User: The target is a tetratricopeptide repeat protein from Zoogloea sp.

Target sequence: LSLSLDNLGQVAWARGALDEAETAYRESLDLRRQLAASGPDLPGAQDDLGYSLILLGLVEALRGELGLLREAETVLGALVRRFPDNPGYRAHWEQSKAALSAANDGPPAAGTSPA

Starting nanobody, numbered sequentially along the chain: QVQLQESGGGLVAAGGSLRLSCAASGNTFSIDGMGWYRQAPGKERELVASIFSNGDTYYADSVKGRFTISRDNAKNTVYLAMASLKPEDTAVYYCAAYKMGIYIGGQYIPSITRYWGQGTQVTVSS

Here is the predicted structure of the unmutated complex.
Amino acid sequence: LSLSLDNLGQVAWARGALDEAETAYRESLDLRRQLAASGPDLPGAQDDLGYSLILLGLVEALRGELGLLREAETVLGALVRRFPDNPGYRAHWEQSKAALSAANDGPPAAGTSPA
Amino acid sequence: QVQLQESGGGLVAAGGSLRLSCAASGNTFSIDGMGWYRQAPGKERELVASIFSNGDTYYADSVKGRFTISRDNAKNTVYLAMASLKPEDTAVYYCAAYKMGIYIGGQYIPSITRYWGQGTQVTVSS
């Protein structure tokens, strides 16, 4: 069910239909939080939760709110520390970090020295 | 690859109005939304308003009812009509364009990439 909601949200997101994307992603996130709470030992449930946080977090970031993306980075970072050789978990964690970096990007400040 | 050119900033008395314009050029086919941010000295940059390809809009609470974002698709231009301006609206205003996903190996990955204009100063005197 939550995979179907994520797919529906992604179609809406790709069309720029932000309200439709939000509706689907929020329902999916609610389900993923319930599953993660009922199986806290299951790394797959944590990974699914982290990805759902990324999806709704992107909608929220376009509205200036970064809380969900920060939560995603925390959840997925902990998962990568537990399973450092899992490429799927690492990919989601990198996606969360990229989303946070992009949400904090801005025009370069005048006079800033390059590293 | 997207270039954004802002115009319309300046000095205005409190209670006055301004209209900002932002024209996009270059590789504009994949832009999914555009918006305005602002940054006052010593403050973090904040989102002011956005408009998306389906016509949906978003406004920060501090500007609702006073600012209106609109788009001319034929010109790839977005406008910010600012009315009832307050000294607190004084800031550099930056246009941004959003790409809301990338394809990696044929797979669509939701993401946000922003392209930024150079900024235009708005100063509201009182």

Expert: Every structure and binding effect discussed here is predicted by computation, not measured.

User: What does S111P do in the binder's CDR3?

Expert: S111 only grazes target W13 and L58. The mutant ranks far lower than the starting design and has no reliable bound pose. With so little contact to lose, the likely problem is the backbone, which proline restricts and deprives of an amide hydrogen. The starting sequence remains the working design.

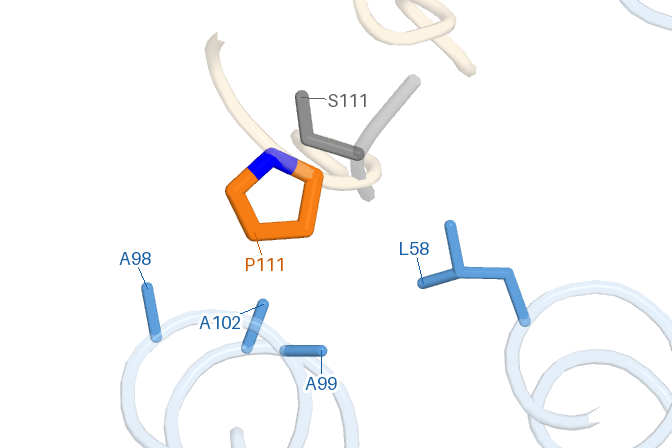
S111P beside target L58, A98, A99 and A102, with the old side chain gray, the new one orange and target residues blue. Throughout, dashed lines are the polar contacts of just the one model drawn; the text follows the consensus of the predictions, so the two can differ.

User: What about P110L, next door?

Expert: P110 rests against target Q10, W13 and L55, and its backbone hydrogen-bonds to Q95. Predicted affinity is much lower with leucine, and no convincing complex emerges. The compact proline ring may both fit this helical surface and shape the loop, so it stays.

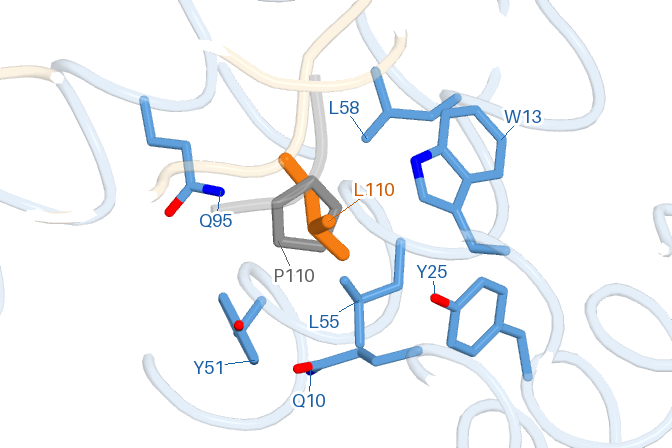
P110L among target Q10, W13, L55 and Q95.

User: And I112L?

Expert: I112, also in CDR3, contacts target W13, L58 and L62. The mutation is predicted to be helpful and joins the working design. L112 leans on target L62, while binder N54 gains a hydrogen bond to the target's R15 backbone and binder Y58 eases away from target R63. Leucine's different branching may seat the loop better, though the contacts do not clearly explain the gain.

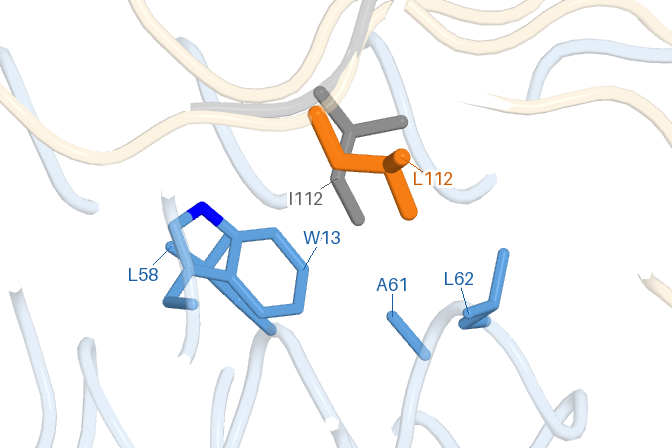
I112L with target W13, L58, A61 and L62.

User: How does F52L fare in CDR2?

Expert: F52 lies against target G16 and L18. Leucine ranks far below the working design, and the binder can no longer be placed with confidence. A broad aromatic ring probably covers this patch in a way a smaller side chain cannot. F52 is kept.

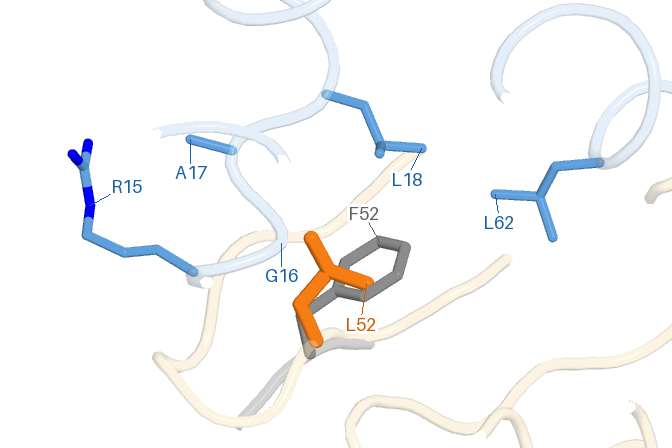
F52L, overlaid on the earlier design's pose, near target G16, L18 and L62.

User: What happens with P110T?

Expert: In the working design, P110 touches target Q10 and L55 and bonds to Q95 through its backbone. Threonine is predicted to be harmful and is not adopted. It keeps the L55 and Q95 contacts, hydrogen-bonds to Q10 and touches target W13. In CDR2, hydrogen bonds rearrange and binder D56 nears the similarly charged target D19. The added contacts apparently cannot make up for proline's shape and rigidity.

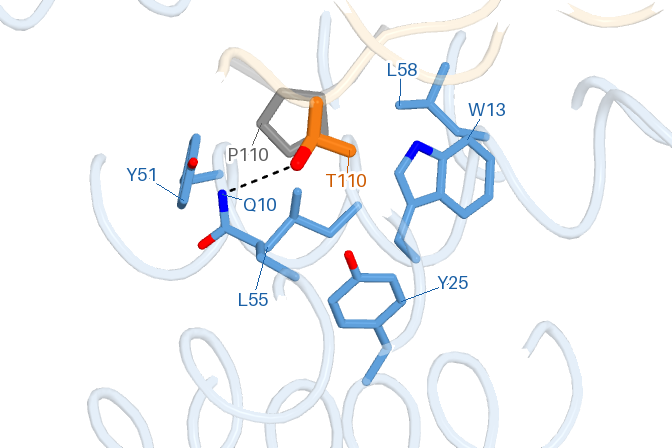
P110T with target Q10, W13, Y51 and L55.

User: What does Y108P do?

Expert: Y108 in CDR3 lies along target Q10, W13 and A14, with a backbone hydrogen bond to Q10. Predicted affinity is far lower, so tyrosine stays. P108 holds no lasting contact with the target, and binder D56 again approaches target D19. Proline probably disrupts the backbone arrangement that keeps this stretch against the helix.

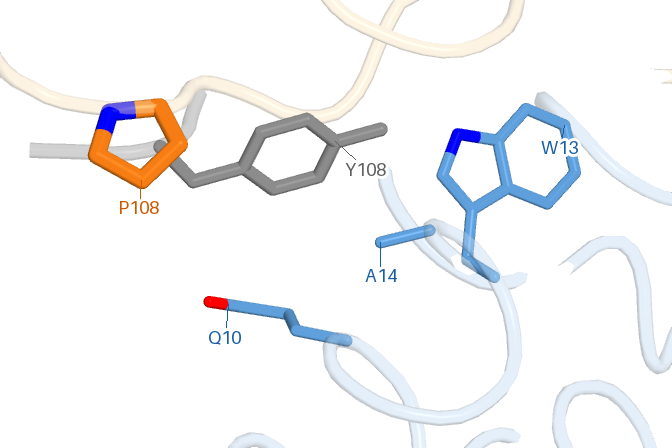
Y108P beside target Q10, W13 and A14.

User: How about P110Y?

Expert: This replaces the ring that meets target Q10 and L55, beside the backbone bond to Q95. The mutant ranks much lower and is dropped. Y110 keeps that bond and touches Q10 and W13, but misses L55, and binder Y108 loses target W13 and A14. The bulky ring seems to displace its own loop.

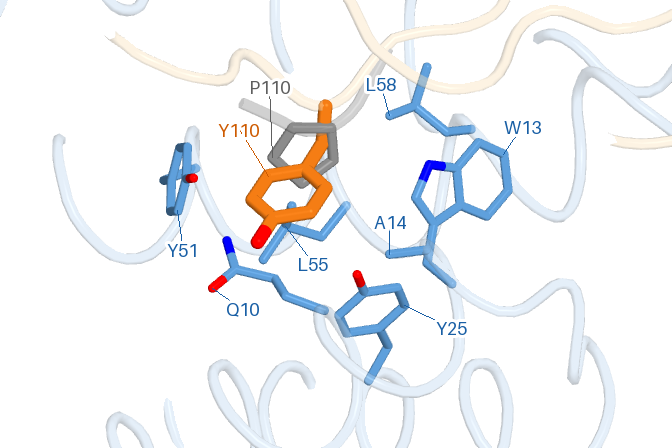
P110Y among target Q10, W13, A14 and L55.

User: What is the effect of Y58D?

Expert: Y58 in CDR2 makes only glancing contact with target R63. Predicted affinity is higher with aspartate, and the working design becomes I112L+Y58D. D58 forms a salt bridge with R63 and touches target L18, whose backbone also gains a hydrogen bond from binder D56. Replacing a marginal contact with a complementary charge is the likely benefit.

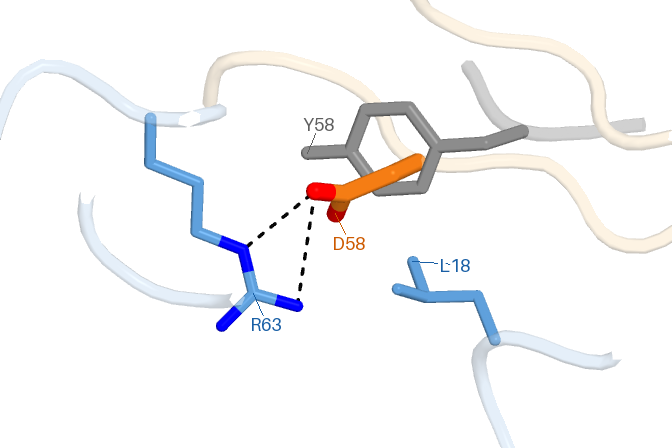
Y58D with target L18 and R63.

User: And Y98W+P110T together?

Expert: Y98 in CDR3 sits against target L62, while P110 meets target Q10, L55 and Q95. The pair is predicted to be very harmful, and neither is kept. W98 still touches L62, and T110 again bonds to Q10 and reaches W13, but binder S53 and D56 lose hydrogen bonds to the target backbone. The binder may shift as a whole, though this mutant cannot apportion the blame.

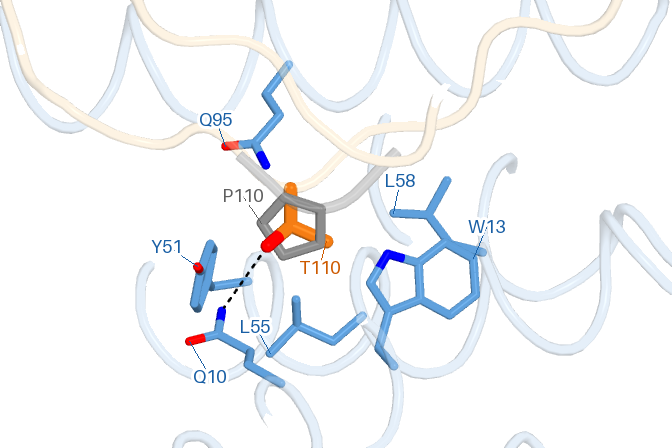
P110T near target Q10, W13, L55 and Q95.

User: What about D32N+I102S?

Expert: D32 in CDR1 skims target A14 and G16, and I102 in CDR3 has no persistent target contact. This mutant ranks higher, so both mutations enter the working design. N32 hydrogen-bonds to the A14 backbone, while S102 remains unengaged. Binder N54 gains a backbone-to-backbone bond with G16, although binder S53 and M100 each lose a hydrogen bond. Asparagine can donate to a backbone carbonyl where aspartate cannot, which may explain the gain, but neither mutation is isolated.

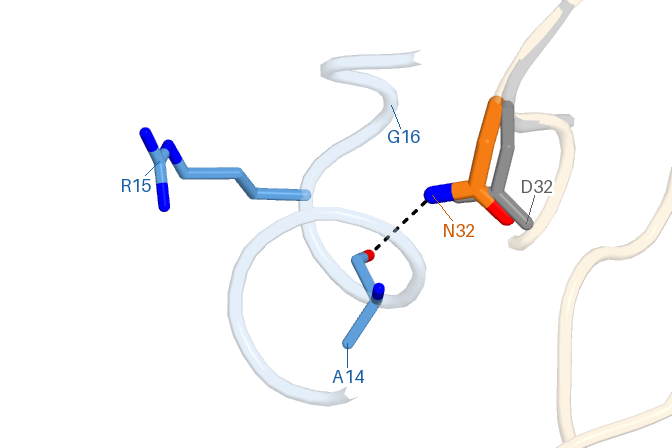
D32N beside target A14, R15 and G16.

User: How does M100L do?

Expert: M100 in CDR3 spans target W13 and G16. With leucine, predicted affinity is lower, and methionine is retained. L100 touches W13 and adds a backbone hydrogen bond to it, but leaves G16, and binder N54 loses its bond to G16 too. Methionine's longer, flexible chain may bridge the two residues better.

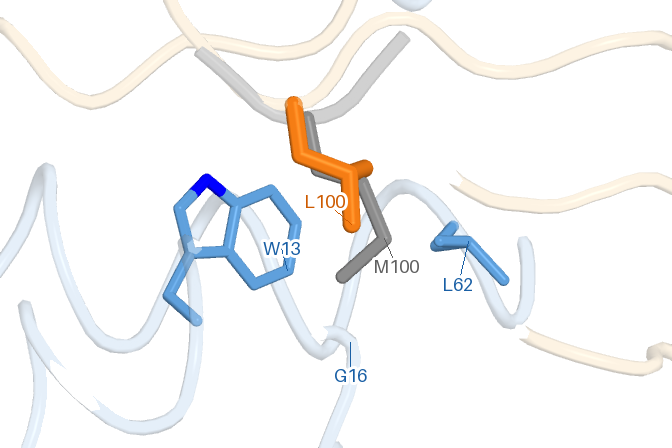
M100L with target W13, G16 and L62.

User: What does Y108V change?

Expert: By now Y108 rests mainly on target A14. Valine is predicted to be harmless but no improvement, so the working design stands. V108 only brushes target Q10 and A14, while binder P110 trades target Q10 and Q95 for Y51. The aromatic ring at 108 appears to contribute little.

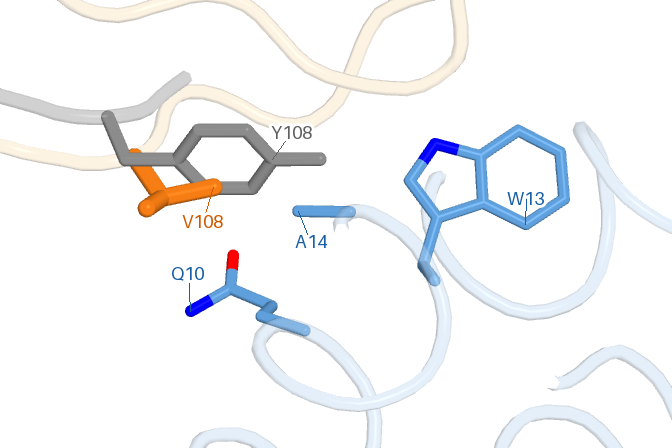
Y108V near target Q10, W13 and A14.

User: What happens with D56N+D58M?

Expert: D56 hydrogen-bonds to the backbone of target L18 and D19, despite lying near D19's negative charge. D58 touches L18 and pairs with target R63. The mutant ranks lower and is set aside. N56 hydrogen-bonds to D19 without the repulsion, and M58 contacts L18 and R63, but the salt bridge is gone. That loss plausibly outweighs the relief, although the two effects cannot be separated.

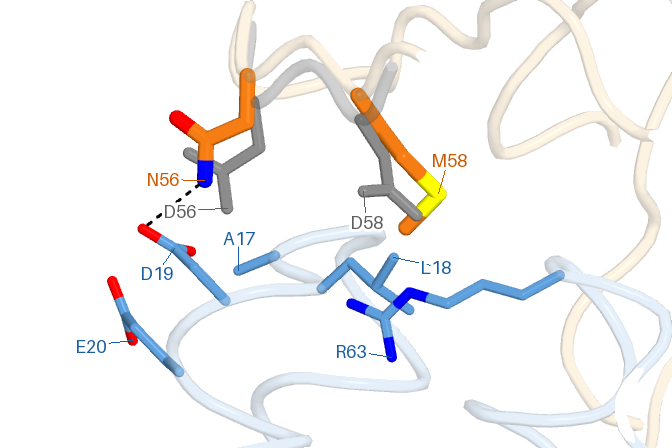
D56N+D58M among target L18, D19, E20 and R63.

User: And Y98L?

Expert: Y98's partner is target L62. The mutation is predicted to be harmful, so tyrosine stays. L98 still meets L62, and binder M100 gains a backbone hydrogen bond to target W13, so the contacts leave the decline unexplained.

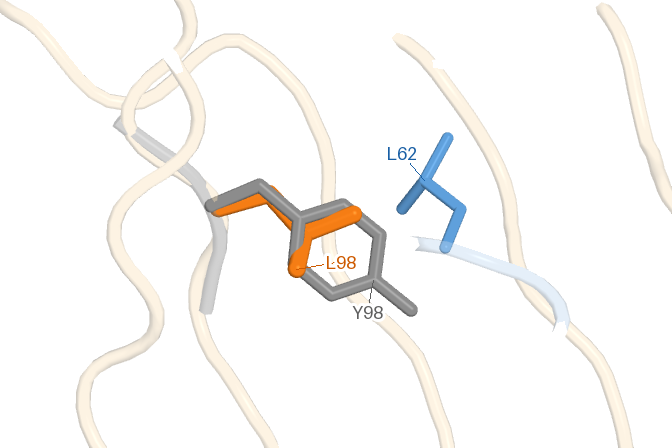
Y98L beside target L62.

User: How does F52S+N54Q fare?

Expert: F52 now covers target L18 and L62, while N54 lies against target G16 and A17 and shares a backbone bond with G16. Predicted affinity is lower, and both mutations are discarded. S52 touches G16 instead, Q54 moves to target R15, and binder D56 loses its bonds to the target backbone. Lost hydrophobic cover would agree with F52L, but N54Q may also contribute.

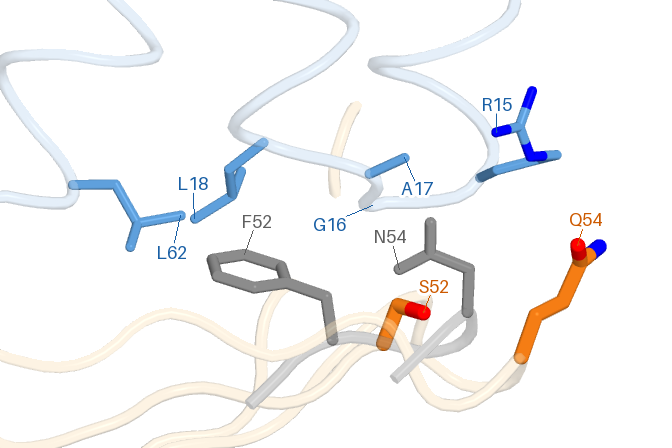
F52S+N54Q with target R15, G16, A17, L18 and L62.

User: What does D58A do?

Expert: D58 supplies the salt bridge to target R63 and a contact with L18. Alanine ranks far lower, so aspartate remains. A58 keeps no stable hold on the target, and binder N54 and D56 lose their hydrogen bonds to its backbone. This suggests that D58 both pairs with R63 and steadies the rest of CDR2.

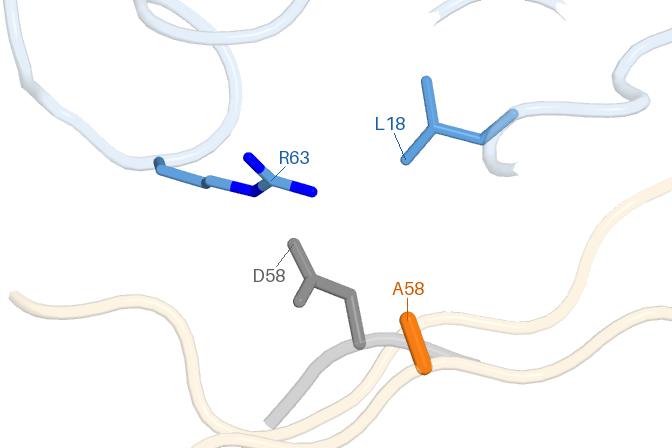
D58A near target L18 and R63.

User: What about Y98W by itself?

Expert: Y98 leans on target L62. Tryptophan alone is predicted to be strongly harmful and is left out. W98 preserves that contact, while binder F52 gains contact with target G16 and binder N54 loses its bond there. These modest shifts hardly explain the size of the drop. Given Y98L, tyrosine's particular size or hydroxyl may matter, and Y98W could account for much of the Y98W+P110T result.

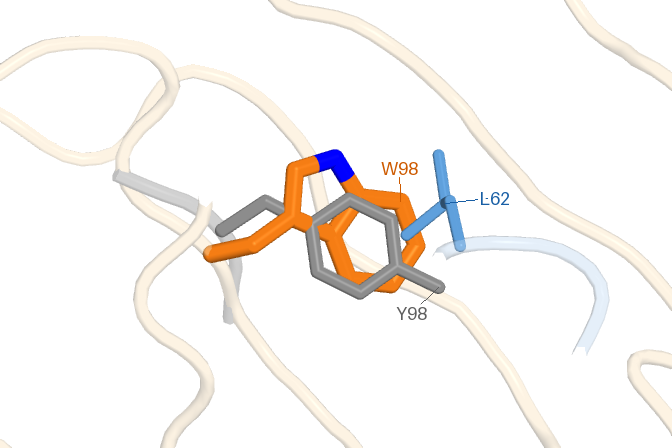
Y98W beside target L62.

User: And Y108W?

Expert: Y108 sits on target A14. The mutant ranks about level with the working design, which is unchanged. W108 reaches target W13 as well as A14, and binder M100 gains a backbone bond to W13 as binder P110 loses its own to target Q95. Together with valine and proline, this suggests that backbone geometry matters more here than side-chain size.

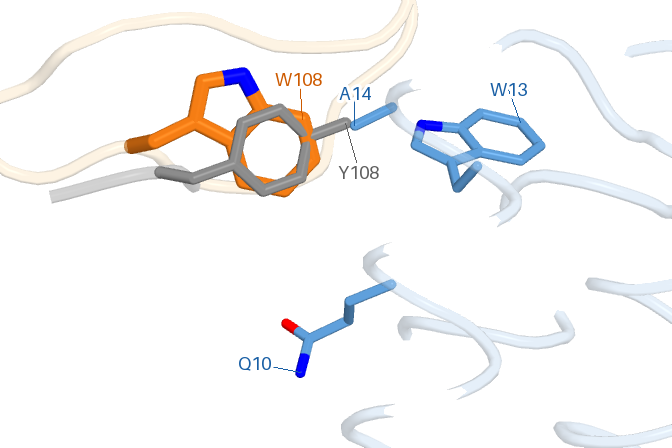
Y108W with target Q10, W13 and A14.

User: Which design is best overall, and what does this target want from a binder?

Expert: The best is D32N+Y58D+I102S+I112L, which ranks far higher than the start and has a confidently predicted interface.

Final sequence: QVQLQESGGGLVAAGGSLRLSCAASGNTFSINGMGWYRQAPGKERELVASIFSNGDTDYADSVKGRFTISRDNAKNTVYLAMASLKPEDTAVYYCAAYKMGSYIGGQYIPSLTRYWGQGTQVTVSS

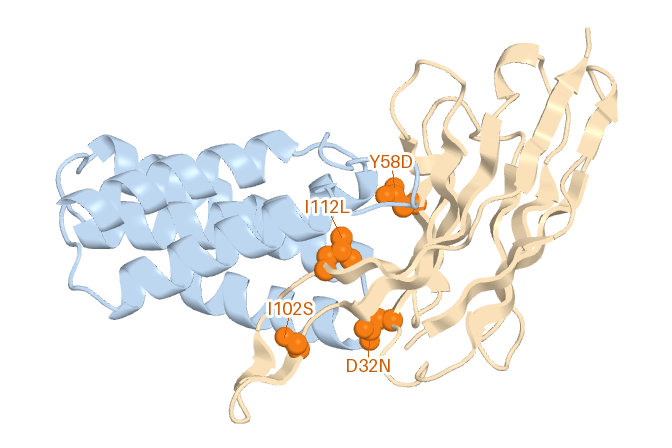
The final complex, with the target pale blue, the binder pale orange and side chains that differ from the start as orange spheres.

Against the target's helical surface around Q10, W13, L55 and L62, the predictions favor closely fitted, largely hydrophobic CDR3 side chains: tyrosine at 98, methionine at 100, proline at 110 and leucine at 112. In CDR2 they favor aromatic F52 over target L18 and L62, and a negative charge at 58 facing target R63.

The target backbone from A14 to D19 appears to suit short hydrogen-bonding residues, here binder N32, N54 and D56, though the evidence comes from paired mutations. Binder framework residues R45, Y94 and W116 meet the target's D105 to P107 loop, but their importance is untested.

The predictions argue against proline at binder positions 108 and 111, replacing P110 or Y98, shrinking F52 and removing the charge at 58. Position 108 accepts valine or tryptophan without benefit, and an added hydrogen bond, as in P110T or M100L, does not by itself raise predicted affinity.